Side-chain choices in a minibinder for a MarR family regulator

How does a small protein grip a surface where long, charged side chains surround a shallow patch of small ones? Charged groups are costly to take out of water, while a shallow patch offers little to hold. That is the problem posed by this target, a MarR family winged helix-turn-helix transcriptional regulator from Actinomycetes. All structures and binding outcomes here are computed, not measured.

Target sequence: MADKSHELAKSGPVTPPELRADTGYLLTRLGGESRRRWARMLAEHGMTPHHYGALITLENVKVTHQQHLAELIGVDPRNAVSVVDLLERRGLIERTRDPADRRRHAIRLTAEGHATFETLRHAGEAIEREMFDGLTGDERTALHALLQRLFEVTVDR

Starting minibinder, 74 residues: GFTPEEERFLDFVEGVFDELMDRLFAGDRDPEKAKEIIRRLRNLLKAAKTEKEERHASYYLSLAIKEARKYGLI

This is the structural model for those sequences.
Amino acid sequence: MADKSHELAKSGPVTPPELRADTGYLLTRLGGESRRRWARMLAEHGMTPHHYGALITLENVKVTHQQHLAELIGVDPRNAVSVVDLLERRGLIERTRDPADRRRHAIRLTAEGHATFETLRHAGEAIEREMFDGLTGDERTALHALLQRLFEVTVDR
Amino acid sequence: GFTPEEERFLDFVEGVFDELMDRLFAGDRDPEKAKEIIRRLRNLLKAAKTEKEERHASYYLSLAIKEARKYGLI
């Protein structure tokens, strides 16, 4: 049926033609749209993108302690405590303390953590599919390659 | 899903954050406007009524603070 209220809420005011010609502006606005959709999906699961960032990091990177995780996901130590605490309370990660308590914790995903990560990853794939619906598969591949090159030069350096 | 009230709240939070980002993209470096926007996000976080609203507002507030600090506005 008519889903016009949802569609109207997404677009806001018309972007001036001069800004649409600016690749940087387009990139900024599309990045914001992606962030918004991910944040809303994660909020439905009681999480933030920081929590998802922690899950994806733990799925792919060996993490020796909480401070290491904070560095990898780009949050300050206090936010990392909050992120780890929520994930631990939900049984998604486990922390193994050094018996001597040198203020270090080994952090890894539990079975439930891996399953939750897969659920969120699948939901994220649907978001990505919707956002890129106007592009062919070849165009999506080319876009990814270009963004990866720019990311390596501007963010990773 | 979100209830209609939650959707309106999320829309408000996102719109306030977008205002900051649009100003920063346009080169606006006014610290008083950045502080006002961050204050509005703090007020939205205080007004959150559900866990979904709280998580969403908290995330955007933290991001706004990070962006404002990046440009020395706070």

The binder presents its first and third helices and its N-terminal loop. On helix 1, Leu10, Asp11, Glu14 and Phe17 face the target's Arg35, Arg36 and Arg40. Helix 3 lies across target Ala39 and the stretch from Glu44 to His50, while Phe2 reaches in from the loop. Each mutant is made from the running best, initially this starting design, and compared with it.

If M21Y and Y59F are made together, binding is predicted to be poorer. Binder Met21, in helix 1, has no lasting target contact, whereas Tyr59, in helix 3, rests against target Arg35, Ala39, Thr48, Pro49 and His50. The mutant cannot be placed reliably, so either the added bulk at 21 or the missing hydroxyl at 59 could be responsible.

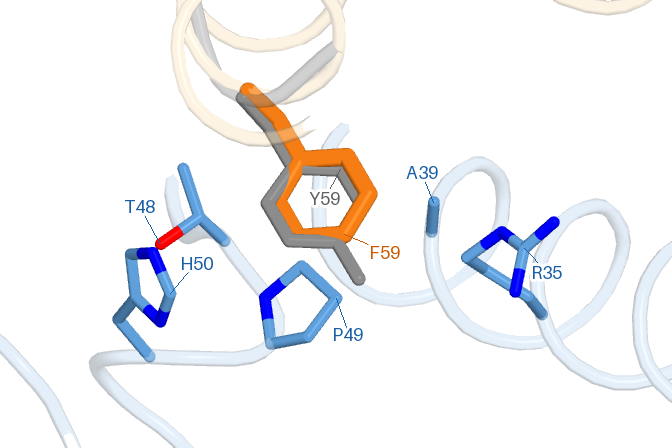
Y59F overlaid on the earlier pose, with the old side chain gray, the new one orange, and target Arg35, Ala39, Thr48, Pro49 and His50 blue. Throughout, dashed lines are the polar contacts of just the one model drawn; a bond that most other predictions lack is treated as absent in the text.

In our computational screen, E7A is predicted to weaken binding. Glu7, in binder helix 1, only grazes target Arg40, and the alanine mutant has no dependable placement. So faint a contact explains little, although a negative charge can attract arginine without close packing.

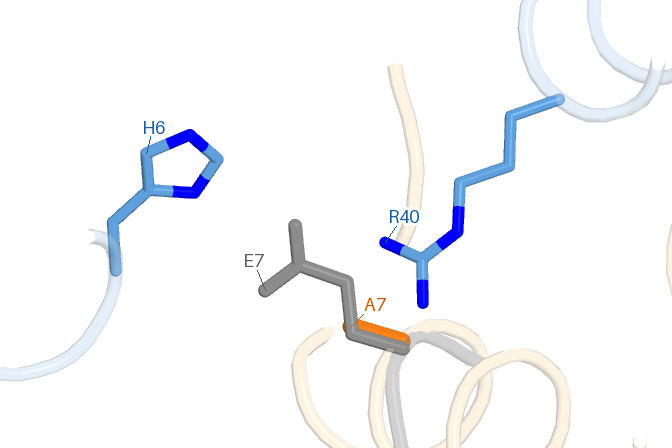
E7A overlaid on the earlier pose, with target His6 and Arg40.

Computed against the running best, M21G is strongly positive for binding and is carried forward. Neither methionine nor glycine at this helix 1 position holds a target contact. The gains appear on helix 3, where Glu51 now meets target Gly46 and Arg55 meets target Ala43 and Met47. Removing the side chain may let the binder settle differently, but local contacts do not explain the effect.

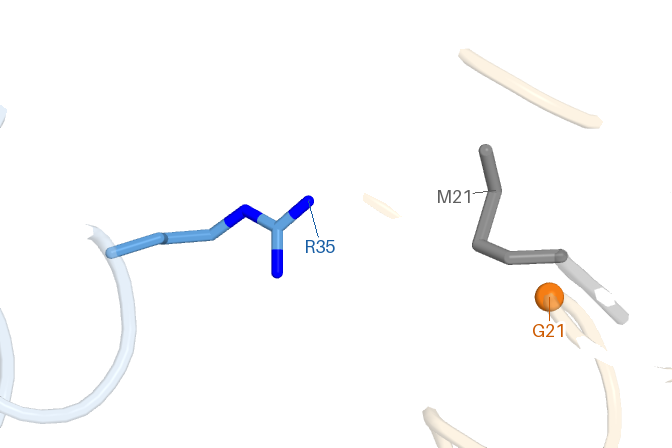
M21G, with target Arg35.

When R55A is assessed, the mutant is expected to bind more strongly than the running best, and it takes over. Arg55, in binder helix 3, packs widely and hydrogen-bonds to the backbone of target Gly46, but brings its charge near target Arg89 and Arg90. Alanine still touches target Ala43, Gly46 and Met47. Relief from repulsion plausibly outweighs the lost contacts, including binder Glu51's packing against Gly46.

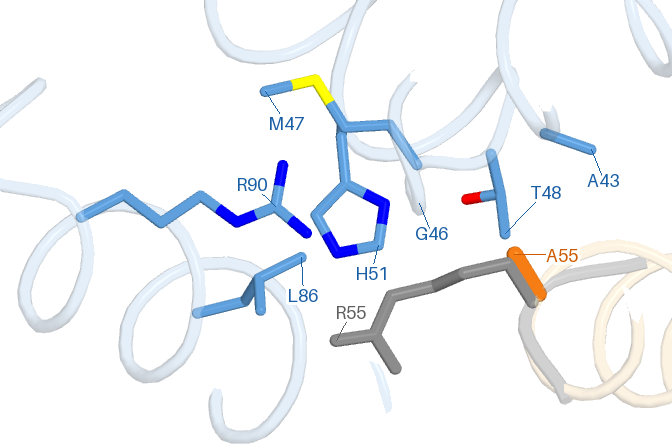
R55A, with target Ala43, Gly46, Met47, Thr48, Leu86 and Arg90.

If L10F and K66S are introduced, predicted binding is poorer. Phenylalanine in helix 1 leans on target Arg40 as leucine does, while serine in helix 3 gives up lysine's glancing contact with target Gly74. Binder Phe2 also loses target Ala43. The larger ring may crowd that corner, but the mutations cannot be judged separately.

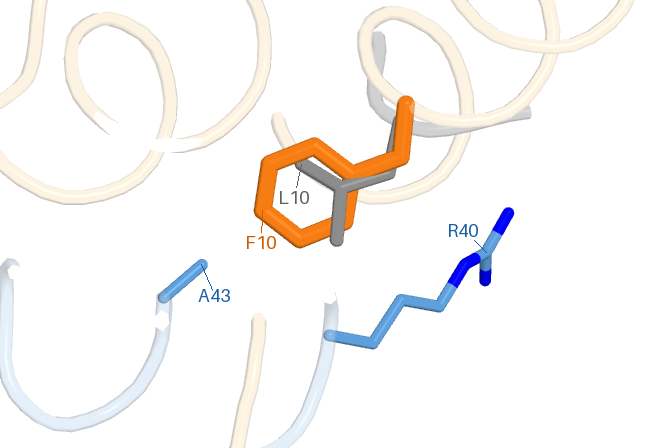
L10F, with target Arg40 and Ala43.

The screen predicts that E14R weakens binding greatly. In the running best, Glu14 of helix 1 lies along target Arg36 and forms a salt bridge with Arg40. The mutant finds no convincing bound arrangement, probably because reversing the charge sets one arginine against others.

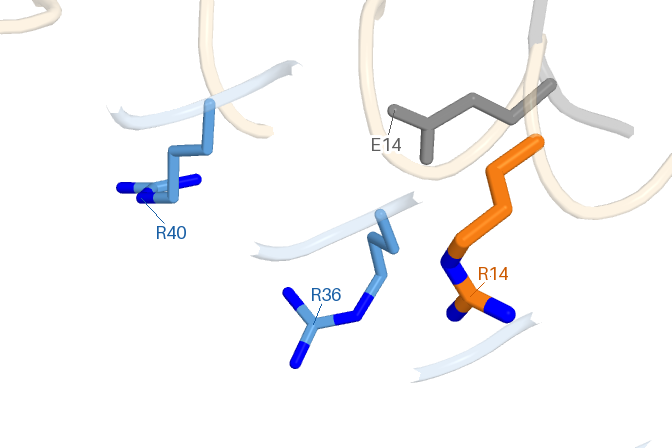
E14R, with target Arg36 and Arg40.

For D11P, the computed comparison is negative for binding. Asp11, in binder helix 1, pairs with target Arg40, which proline scarcely reaches. Proline also lacks the backbone NH used in helical hydrogen bonds, so the cost could come from a disturbed helix as well as the lost charge.

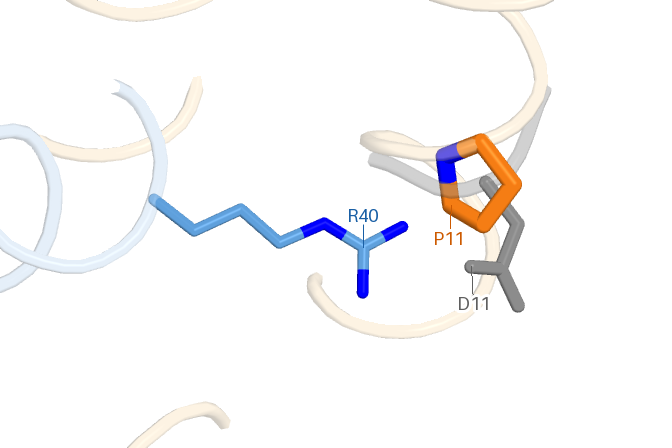
D11P, with target Arg40.

The E51A mutant is modelled as binding less strongly than the running best. In that design, Glu51 of helix 3 forms a salt bridge with target Arg90; alanine merely brushes target Gly46. This suggests that an acid suits the same basic region that appears to repel arginine at binder position 55.

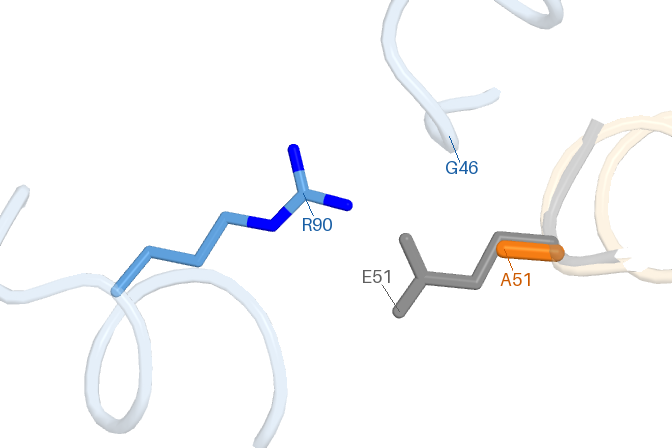
E51A, with target Gly46 and Arg90.

If E7V and Y60Q are combined, binding is expected to be much poorer. In the running best, Glu7 makes a salt bridge to target Arg40, and Tyr60 of helix 3 skims target Arg35, Arg36 and Ala39. The mutant's position on the target is uncertain. A charge and an aromatic ring disappear together, so neither loss can take the blame alone.

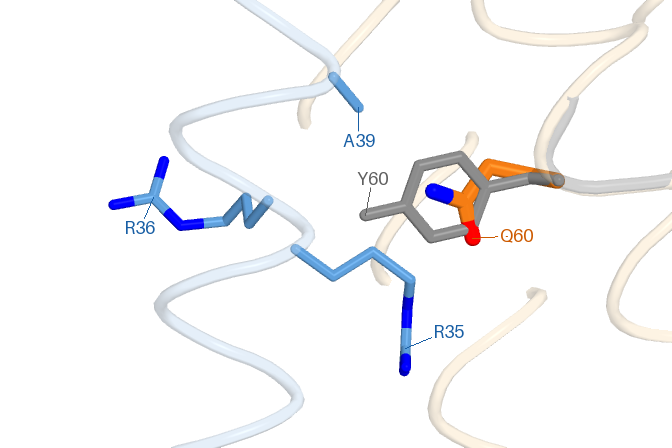
Y60Q overlaid on the earlier pose, with target Arg35, Arg36 and Ala39.

In the screen, F25E is predicted to leave binding about unchanged, and it is not kept. Binder Phe25, in helix 1, sits against target Tyr25, which glutamate only just reaches. Tolerance of such a different side chain suggests that this aromatic contact contributes little.

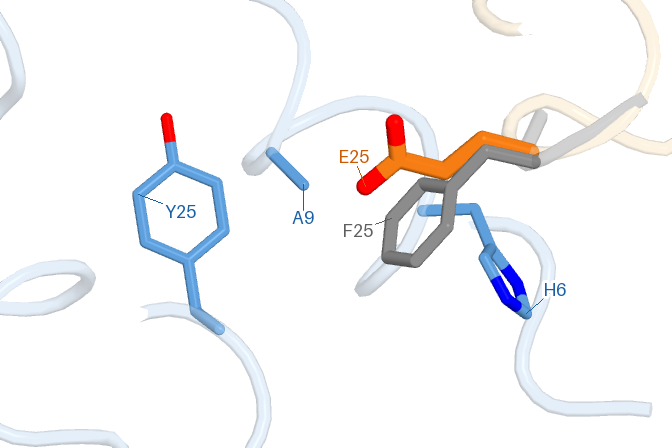
F25E, with the earlier binder overlaid on the new pose beside target His6, Ala9 and Tyr25.

Computed against the running best, A55V with Y59R is strongly negative for binding. Both sit in helix 3: Ala55 fits against target Ala43, Gly46 and Met47, and Tyr59 spans the patch between target Arg35 and His50. No reliable complex emerges. Branched valine may be too bulky, or arginine may be repelled by Arg35, or both.

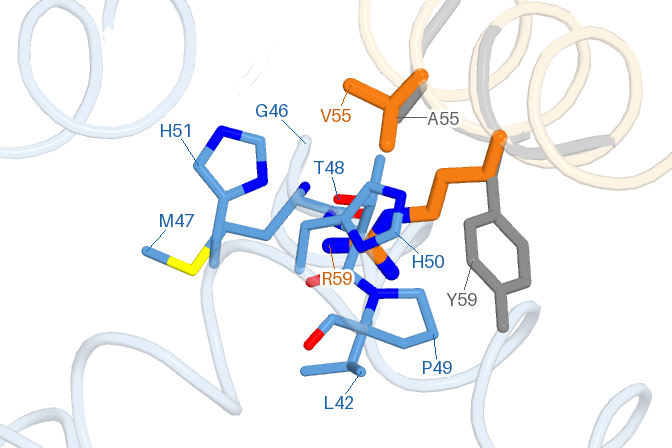
A55V and Y59R overlaid on the earlier pose, with target Leu42 and Gly46 through His51.

Assessed together, F2V and E14D give a mutant predicted to bind far less strongly. Phe2, in the binder's loop, covers target Arg40, Ala43 and Glu44; valine reaches only Glu44. Asp14 keeps the bridge to target Arg40 but leaves Arg36. The binder shifts, bringing its Phe25 onto target Thr28 and its Tyr60 onto Ala39, while its Ala55 leaves Ala43 and Gly46 and its Gly1 loses a backbone hydrogen bond to Glu44. The new contacts apparently fail to compensate.

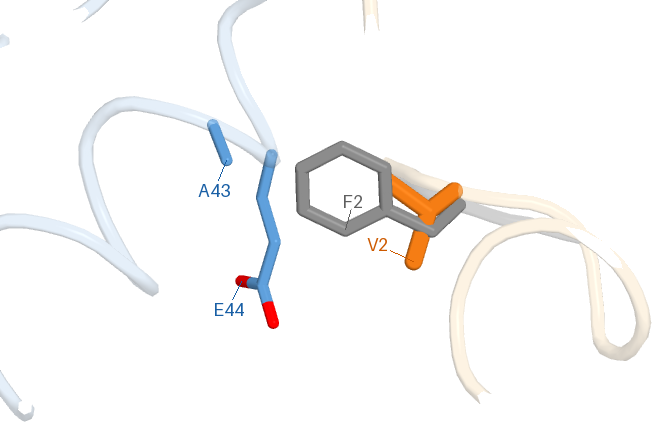
F2V, with the earlier binder overlaid on the new pose beside target Ala43 and Glu44.

If F2Y is made alone, predicted binding is poorer. Tyrosine still lies against target Arg40 and Glu44 and adds hydrogen bonds to their backbone, but it loses Ala43. Binder Glu51 also regains target Gly46. Added hydrogen bonds need not pay, since a hydroxyl must give up water to form them, and this spot may prefer a nonpolar ring.

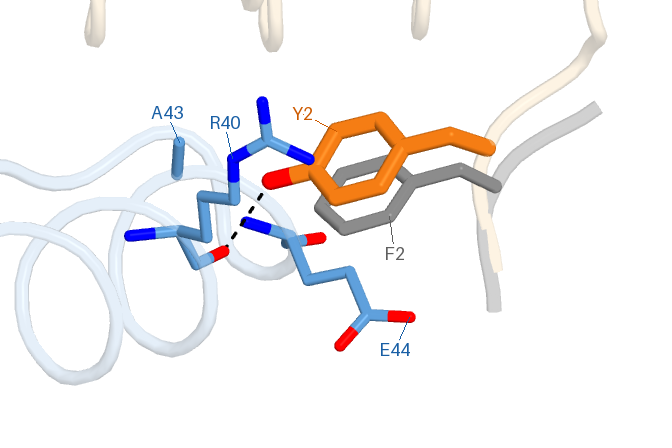
F2Y, with target Arg40, Ala43 and Glu44.

Our screen predicts that L10H with E14F sharply weakens binding. Both original helix 1 residues engage target Arg40, Leu10 through packing and Glu14 through charge. Where the mutant would sit is unclear. Losing the acid is a plausible cause, though histidine's share is unresolved.

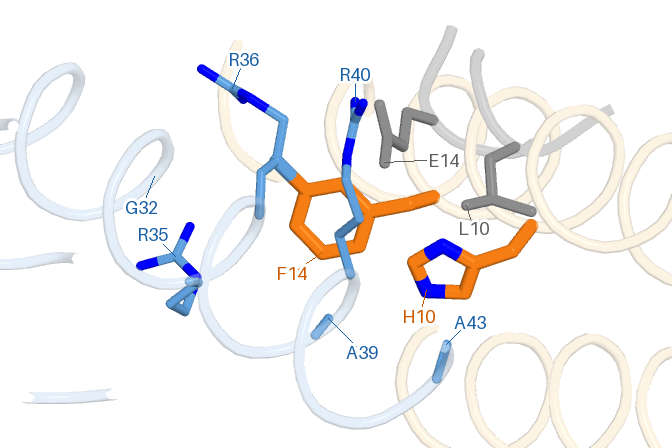
L10H and E14F, with target Gly32, Arg35, Arg36, Ala39, Arg40 and Ala43.

For D11E with L63E, the computed outcome is positive for binding, and both join M21G and R55A in the running best. In helix 3, Leu63 simply rests on target Arg35, whereas Glu63 forms a salt bridge with it and a hydrogen bond to target His50. In helix 1, Glu11 hardly touches target Arg40, giving up aspartate's salt bridge.

Elsewhere, binder Phe17 and Tyr60 gain packing against target Arg35. Binder Ala55 loses target Ala43, and binder Gly1 and Ser62 lose hydrogen bonds to target Glu44 and His50, respectively. The contacts point toward Glu63, but neither mutation is tested alone, so the credit belongs to the pair.

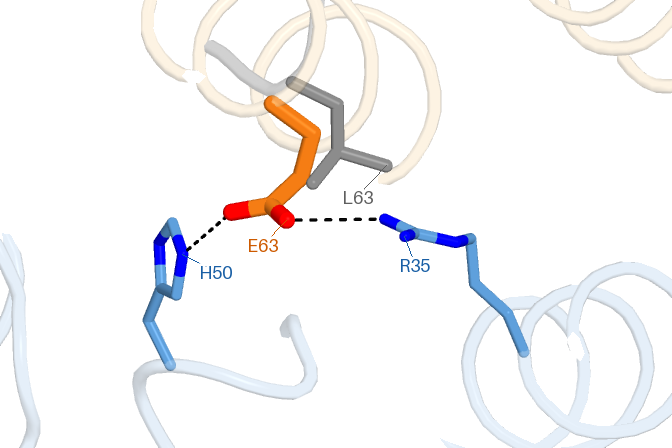
L63E, with target Arg35 and His50.

The E14L mutant is expected to bind far less strongly than the running best. Binder Glu14 still lies along target Arg36 and pairs with Arg40, while the leucine version yields no trustworthy placement. Leucine suits a helix and offers hydrocarbon for packing, so the missing carboxylate is the likely problem.

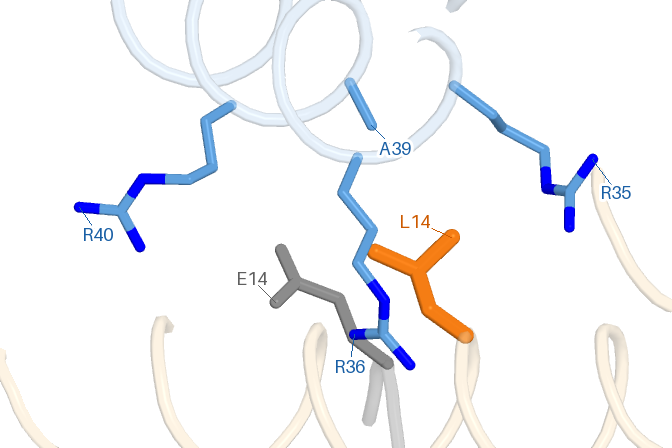
E14L, with target Arg35, Arg36, Ala39 and Arg40.

If E14D is made by itself, modelled binding is poorer. Aspartate retains both the packing against target Arg36 and the salt bridge with Arg40, so the contacts alone do not explain the decline. Being one methylene shorter, it may reach those partners with less favorable geometry.

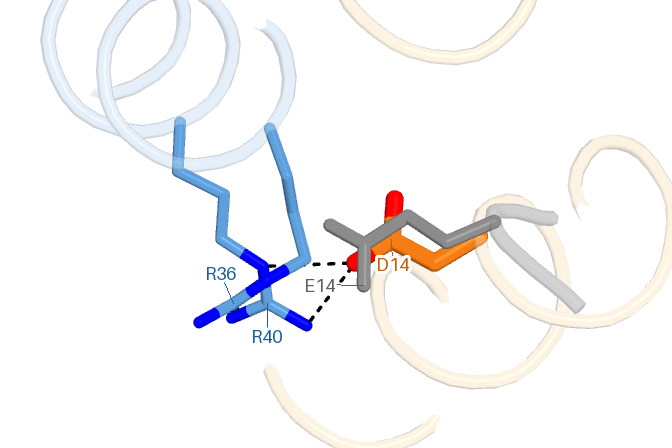
E14D, with target Arg36 and Arg40.

In the screen, F12W with R69A is predicted to leave binding much the same, and the running best stays. Neither ring at position 12 of helix 1 engages the target consistently. Alanine in helix 3 removes Arg69's fleeting contact with target Asp76. Binder Lys66 gains a hydrogen bond to the backbone of target Gly74, without evident net benefit.

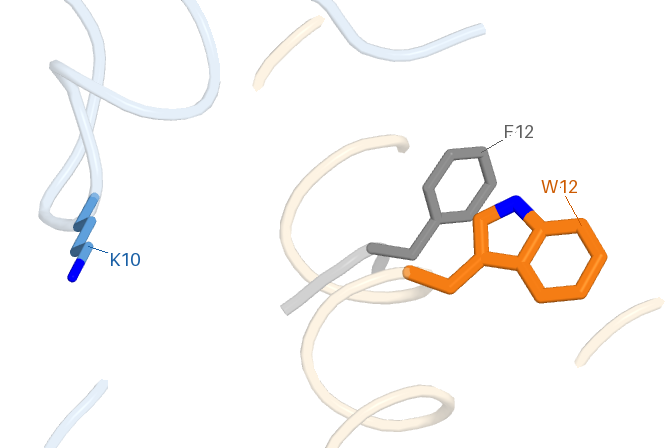
F12W, with target Lys10.

Computed against the running best, E14Q is strongly negative for binding. Glutamine keeps the packing against target Arg36 but cannot form the salt bridge with Arg40. Binder Leu10 and His56 also lose Arg40, although binder Lys66 gains a hydrogen bond to the target's Gly74 backbone. Because glutamine nearly matches glutamate in shape, this is the clearest indication that charge matters here, perhaps by holding Arg40 where its neighbors can pack around it.

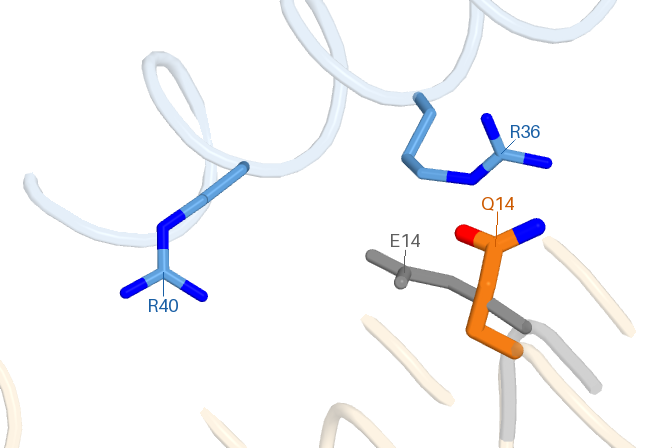
E14Q, with target Arg36 and Arg40.

The best design overall carries D11E, M21G, R55A and L63E. Its predicted binding is far better than that of the starting design, and its interface is modelled with confidence.

Final sequence: GFTPEEERFLEFVEGVFDELGDRLFAGDRDPEKAKEIIRRLRNLLKAAKTEKEEAHASYYLSEAIKEARKYGLI

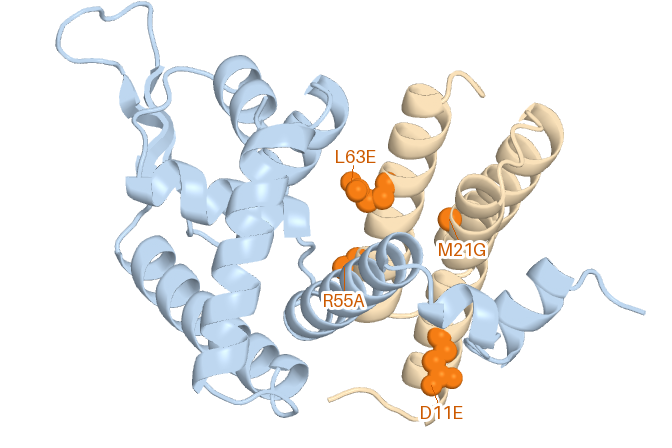
The final complex, with the target pale blue, the binder pale orange, and side chains that differ from the start shown as orange spheres.

For this target, the predictions favor a binder that meets arginines with well-placed acids and packs around their stems. The firmest preference is glutamate at binder position 14, against target Arg36 and Arg40: aspartate lowers predicted binding, and glutamine, leucine and arginine lower it greatly. Binder Glu7 also pairs with target Arg40, and Glu51 with target Arg90, and alanine is disfavored at each. Binder Glu63 matches target Arg35 and His50, though its benefit is seen only together with D11E.

Around those charges, the predictions favor phenylalanine at binder position 2, alanine over arginine at 55 against the target's Gly46 and Met47, and glycine over methionine at 21, despite its lack of steady contact. Binder Leu10, Tyr59 and Tyr60 supply packing that seems worth preserving, although each is changed only alongside another mutation. Positions 12, 25 and 69 tolerate the replacements tried. The changes to avoid are positive charge facing the target's arginines, loss of the acids at 7, 14 and 51, proline at 11 within the first helix, and an added hydroxyl on the ring at position 2.